Designing a minibinder against the HupH C-terminal domain

The site on this target, a betaproteobacterial HupH hydrogenase expression protein C-terminal domain-containing protein, posed a mixed chemical problem. Nonpolar and aromatic side chains on its strands lay alongside acidic groups and loops with accessible backbone. A binder had to cover the greasy surface while supplying partners for any polar groups it shielded from water. All structures and effects described here were predicted, and none came from a binding measurement.

Target sequence: MTEFPIPVVGLGPGSQGGDEGLELIGSPGEMAVFAPPRVSDNASAAVRAAALEELLALRDAMRATDFARGLTRDMRGLTPAVRALVNEALGEGEVAITVQGPGRLRVQETVFAGVWRVLRDATDGQPAVDRVEAGAMPAAVIDAARAGTVRQATALAQPAGVMNAPAILAELNEHAATRLPHAPAHIVNLTLLPVTPEDLAWLGDCLGFGAVAILSRGYGNCRITSTGLRDTWWVQYFNSTDKLILNTLEVTRVPDVAPAAEEDYLDSIERLGEWIDALREEQ

Starting binder: MSRRAKKFLQMLYILTPQGTVDENGKLVIEVPEEYYEDLKKFVEKDPKLKVKLKKMSEEEREEFRKQLEKVISFFLGDDEEVSLKEFLKRFE

The binder had 92 residues, and every residue mentioned with a higher number belongs to the target. Its first helix set Arg3 against the target's Glu94 and Glu109, and laid Met11 and Ile14 on the strands around Tyr237 and Leu246. From the third helix, Phe74 reached the target loop at Gly220. Each candidate was made from the working design, the best one up to that point.

1. R3I was predicted to weaken binding. In the binder's first helix, Arg3 had formed salt bridges with the target's Glu94 and Glu109 and a hydrogen bond to the backbone of Pro259, while its own backbone bonded to Asp264. With isoleucine, the binder could not be placed reliably, probably because a short hydrocarbon cannot replace a long, charged hydrogen-bond donor.

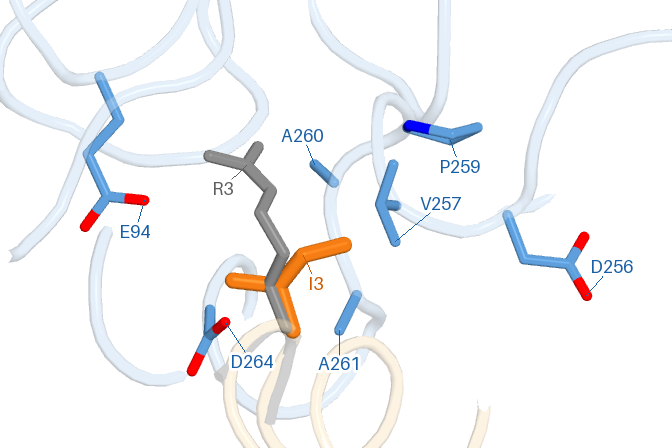
R3I is overlaid on the earlier pose near target Glu94, Pro259 and Asp264, with the old side chain gray, the new one orange and target residues blue. These views use one predicted model apiece and draw its polar contacts as dashes; the text follows the consensus of the predictions, so the two can differ.

2. The predicted effect of K6L+L15Y+E92R was negative. In the first helix, Lys6 had rested against the target's Ala261 and Leu15 had grazed Leu246, whereas the binder's terminal Glu92 had no lasting contact. The candidate gave no dependable binding geometry, and the loss could not be assigned to any one change.

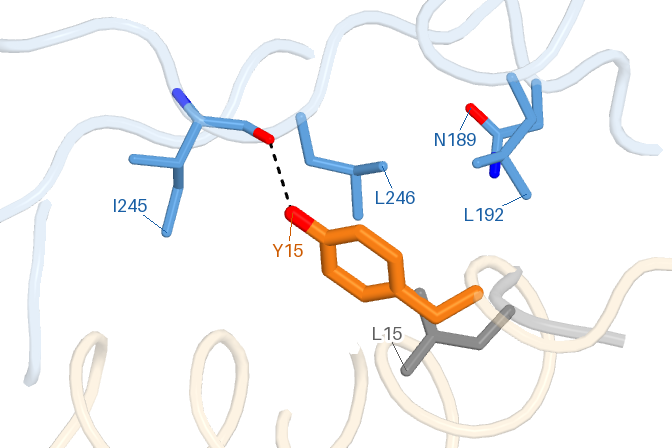
L15Y is shown with target Asn189, Leu192, Ile245 and Leu246.

3. With R3P, the modelled interface deteriorated severely. Arginine's salt bridges were again unavailable, and no convincing placement emerged. Proline also lacks a backbone amide hydrogen and constrains the chain, which may explain why it fared worse than isoleucine.

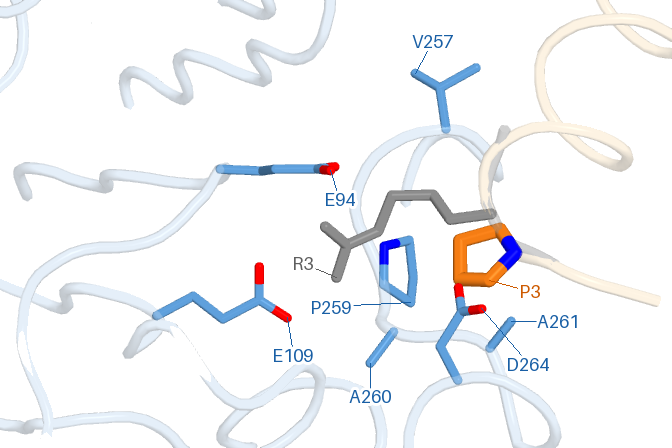
R3P is superimposed on the earlier pose beside target Glu94, Glu109, Pro259 and Asp264.

4. I14Q left predicted binding essentially unchanged. The binder's Ile14 had nestled among the target's Ile187, Asn189, Tyr237, Leu246 and Thr248. Glutamine kept the contacts with Ile187 and Thr248 and the backbone hydrogen bond to Asn189, so its methylene groups may have supplied enough packing. Elsewhere, binder Asp78 gained a hydrogen bond to Asn239 as Gln10 lost one to Glu250. The starting binder remained the working design.

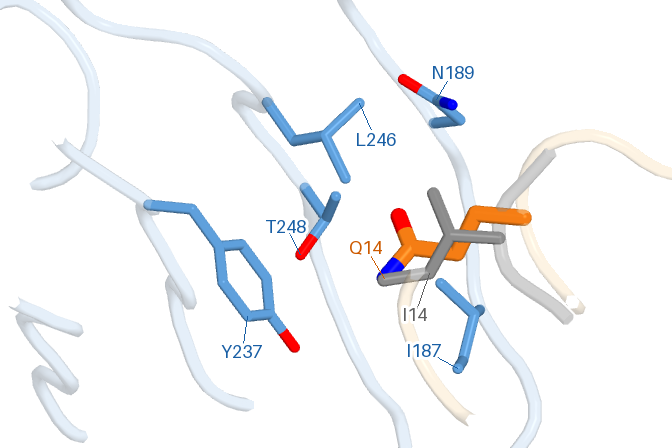
I14Q appears among target Ile187, Asn189, Tyr237, Leu246 and Thr248.

5. L27K was predicted to strengthen binding greatly. On the binder's first strand, Leu27 had only brushed the target's Pro184. Lysine lay against that proline and formed a salt bridge with Asp256, while binder Lys7 gained contact with Cys222. A hydrocarbon stem ending in a positive charge plausibly suited this pairing of a nonpolar ring and an acid. The candidate became the working design.

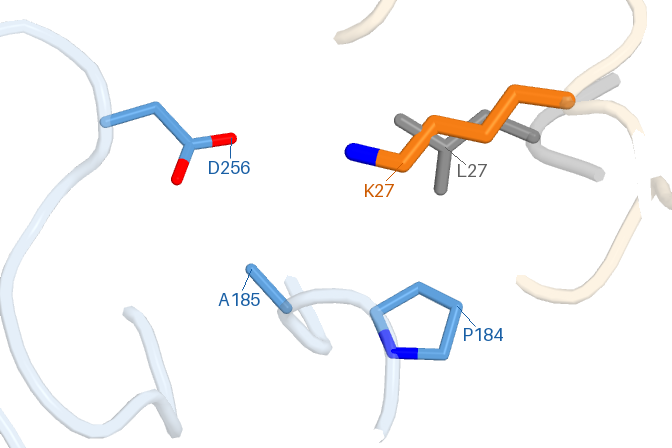
L27K is shown beside target Pro184, Ala185 and Asp256.

6. Q18L had a strongly negative predicted effect. Neither side chain at this binder loop position held a steady contact with the target, so local contacts offered no explanation. The damage may have been indirect: the binder lost the salt bridge from Lys27 to Asp256, along with the contacts of Lys6 with Ala261 and Tyr13 with Ile187, although Phe74 gained one with Ile245.

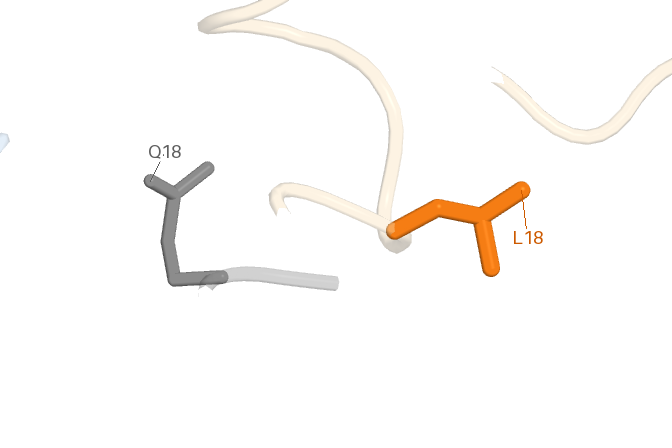
Q18L is shown with the old binder overlaid on the new pose and no target residue near enough to draw.

7. Q10N+I14V+F74L was predicted to diminish binding. In the first helix, Asn10 added hydrogen bonds to the target's Tyr237 and Glu250, but the smaller Val14 no longer reached Tyr237, Leu246 or Thr248. Binder Leu74 made a backbone hydrogen bond with Gly220 and touched Asn239 and Ile245, giving up phenylalanine's packing against Gly220, Asn221, Cys222, Tyr237 and Phe238. Lost packing may have outweighed the new bonds, though the changes were not tested separately.

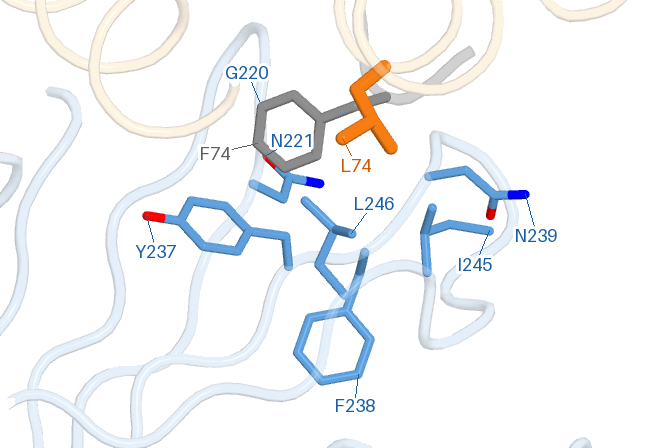
F74L is drawn with target Gly220, Asn221, Tyr237, Phe238, Asn239 and Ile245.

8. With Q18N+F74H+D78P, the modelled interface improved. Binder His74 retained most of phenylalanine's packing, paired its backbone with that of Gly220, and formed a hydrogen bond to the backbone of Phe238. A flat ring with polar nitrogens seemed well matched to this backbone-lined spot. In the binder's loops, Pro78 traded aspartate's hydrogen bonds to Asn239 and Thr241 for contact with Ser240, and Asn18 had no steady partner. Binder Leu76 also gained a backbone bond to Ser240, and Lys7 a salt bridge to Glu94. No single change could be credited, and all three joined L27K in the working design.

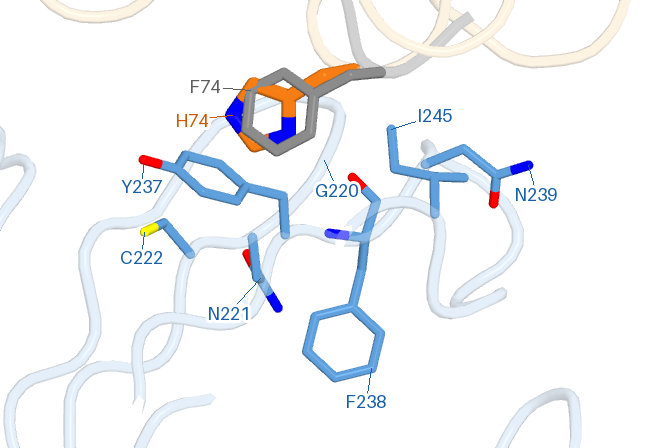
F74H is shown among target Gly220, Asn221, Cys222, Tyr237 and Phe238.

9. S2T+K6R+E92R was predicted to weaken binding. Near the binder's N terminus, Thr2 engaged the target's Glu263 and Asp264 more closely than serine had. Arg6 exchanged lysine's contact with Ala261 for hydrogen bonds to the backbones of Asp256 and Pro259, and Arg92 just reached Glu263. However, binder Lys7 and His74 both lost their packing against Tyr237, which may have cost more than the additions returned.

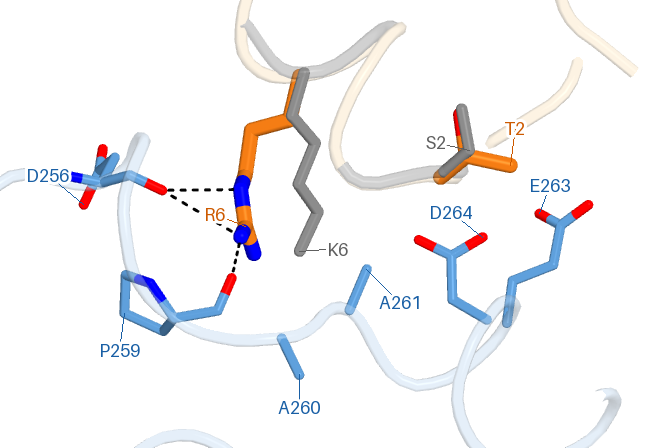
K6R and S2T appear with target Asp256, Pro259, Ala261, Glu263 and Asp264.

10. For I14Y+P17L+H74F, the predicted effect was strongly negative. Binder Tyr14 lost isoleucine's contact with the target's Tyr237, and loop position 17 still had no stable contact. Phe74 touched Gly220, Tyr237 and Phe238 but lacked the hydrogen bonds seen with histidine, and the salt bridge from Lys7 to Glu94 disappeared. The result fitted a useful role for His74 without isolating it.

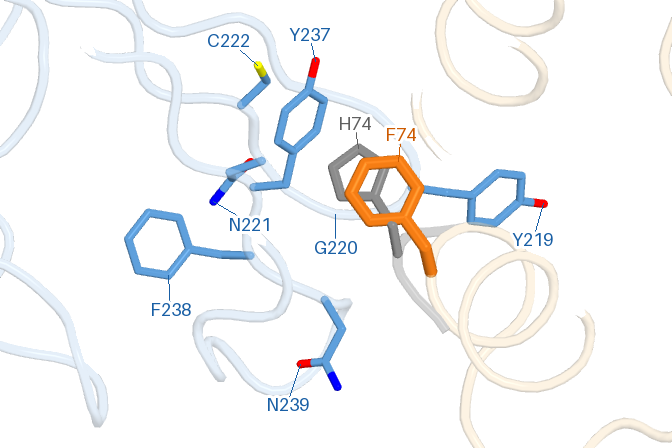
H74F is drawn beside target Gly220, Asn221, Cys222, Tyr237 and Phe238.

11. The modelled interface deteriorated with M1R. The backbone of binder Met1 had bonded to the target's Glu263, whereas arginine only skimmed Asp264. Binder Ser2 gained a backbone bond to Asp264, but Arg3 lost its bond to Ala258, and binder Asp46 came close to the like-charged Glu263. The extra positive charge found no salt bridge and apparently unsettled its neighbours.

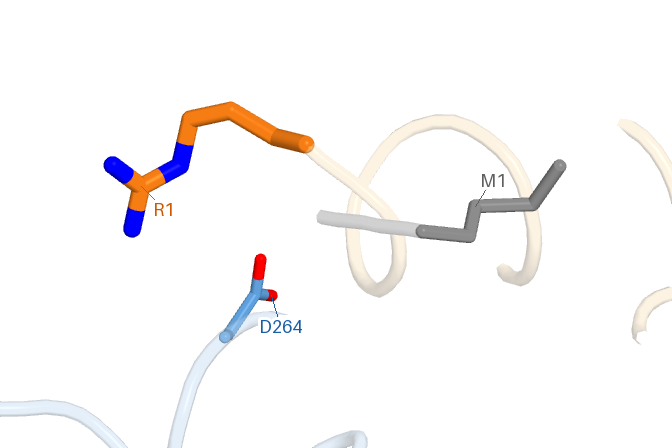
M1R is shown near target Asp264, with the old binder overlaid on the new pose.

12. F75M was predicted to diminish binding sharply. In the third helix, Phe75 had made only glancing contact with the target's Tyr219, and methionine engaged it more fully. Binder Arg4 took over Lys7's salt bridge to Glu94, while Arg3 lost its bond to Ala258 and Lys6 its contact with Ala261. The phenyl ring may have supported the binder's own structure, holding these residues in position.

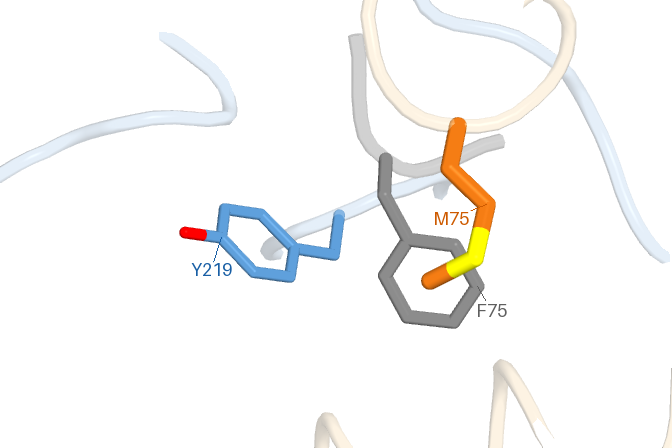
F75M appears next to target Tyr219.

13. M1N was predicted to weaken binding greatly. The working design had a backbone hydrogen bond from Met1 to the target's Glu263, but this candidate could not be positioned with confidence. Asparagine has the same backbone atoms, so that contact alone did not explain so large a loss.

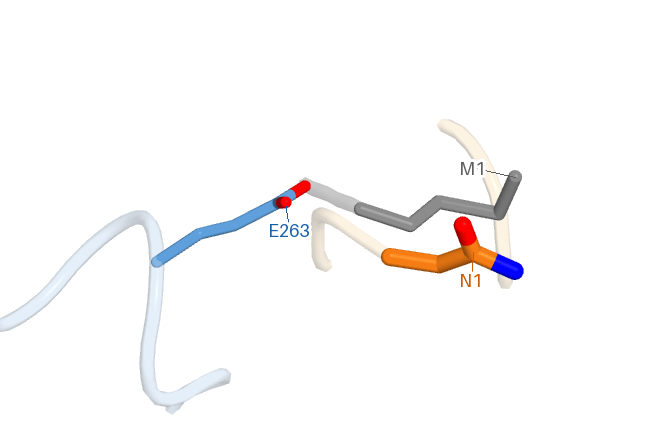
M1N is shown with target Glu263.

14. R3K had a negative predicted effect. Although lysine preserved the charge, it only grazed the target's Glu94, Val95, Glu109 and Asp264, without arginine's salt bridges or its bonds to the Ala258 and Pro259 backbones. Binder Lys7 and Gln10 also lost packing. Together with R3I and R3P, this suggested that the position depended on the reach and multiple donors of arginine's guanidinium group.

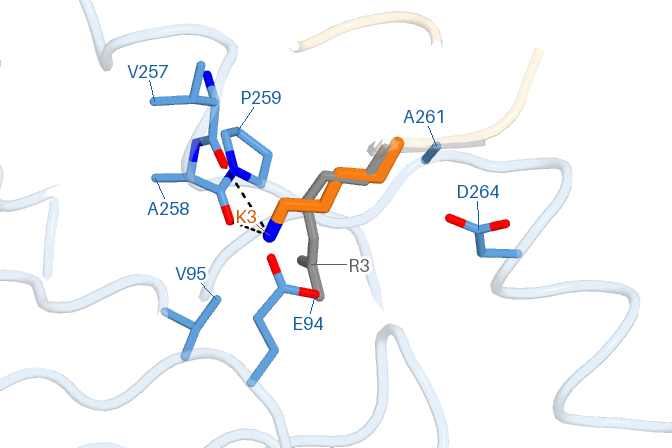
R3K is drawn with target Glu94, Val95, Ala258, Pro259 and Asp264.

15. With Q10Y+M11K+H74Y, the modelled interface deteriorated markedly. Binder Tyr10 spread across the target's strands and bonded to Thr248 and Glu250, where glutamine had simply touched Val257. Lys11 kept methionine's contacts with Tyr237 and Leu246 but brought a charge onto that largely nonpolar patch. Tyr74 lost histidine's network and rested only against Ile245. The whole binder shifted, perhaps because of the larger rings or the cost of burying a charge.

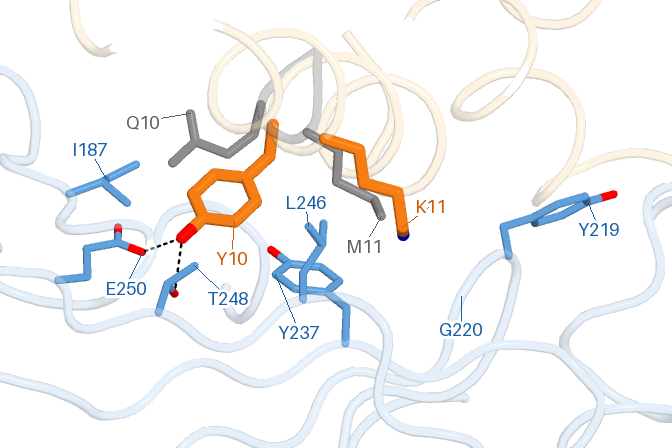
Q10Y and M11K appear with target Ile187, Tyr237, Leu246, Thr248 and Glu250.

The best design was candidate 8, which carried Q18N+L27K+F74H+D78P. It was predicted to bind far more strongly than the starting binder, and its interface was modelled with confidence.

Final binder: MSRRAKKFLQMLYILTPNGTVDENGKKVIEVPEEYYEDLKKFVEKDPKLKVKLKKMSEEEREEFRKQLEKVISHFLGPDEEVSLKEFLKRFE

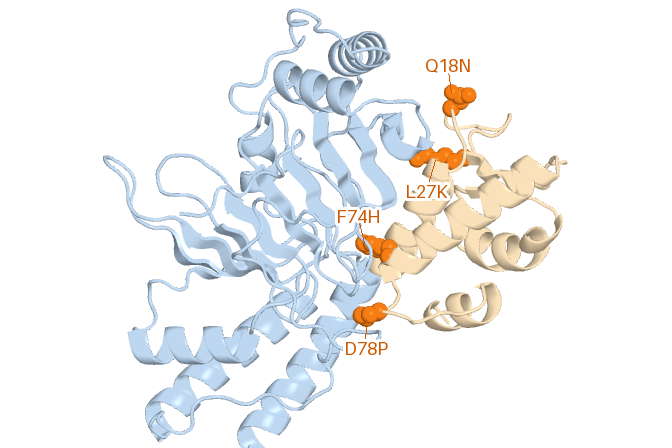
The final complex is shown with the target pale blue, the binder pale orange and the side chains that differ from the start as orange spheres.

The predictions favored a first helix with Arg3 linking the target's Glu94 and Glu109 to the backbone at Ala258 and Pro259, supported by Lys7 at Glu94. Farther along, nonpolar Met11 and Ile14 covered the patch around Tyr237 and Leu246, although glutamine was tolerated at position 14. At binder position 74, the favored combination supplied a compact ring that could both pack and form a hydrogen bond, with Pro78 against the target's Ser240. Lysine at position 27 gave the clearest isolated gain, though its salt bridge to Asp256 was not among the final contacts.

The predictions disfavored replacing Arg3, even with lysine, and penalized the substitutions tried at Met1 and Phe75, as well as leucine at position 18, despite little direct side-chain contact at those three positions. New contacts generally did not pay when they came at the expense of packing on the target's Tyr237 or of established salt bridges.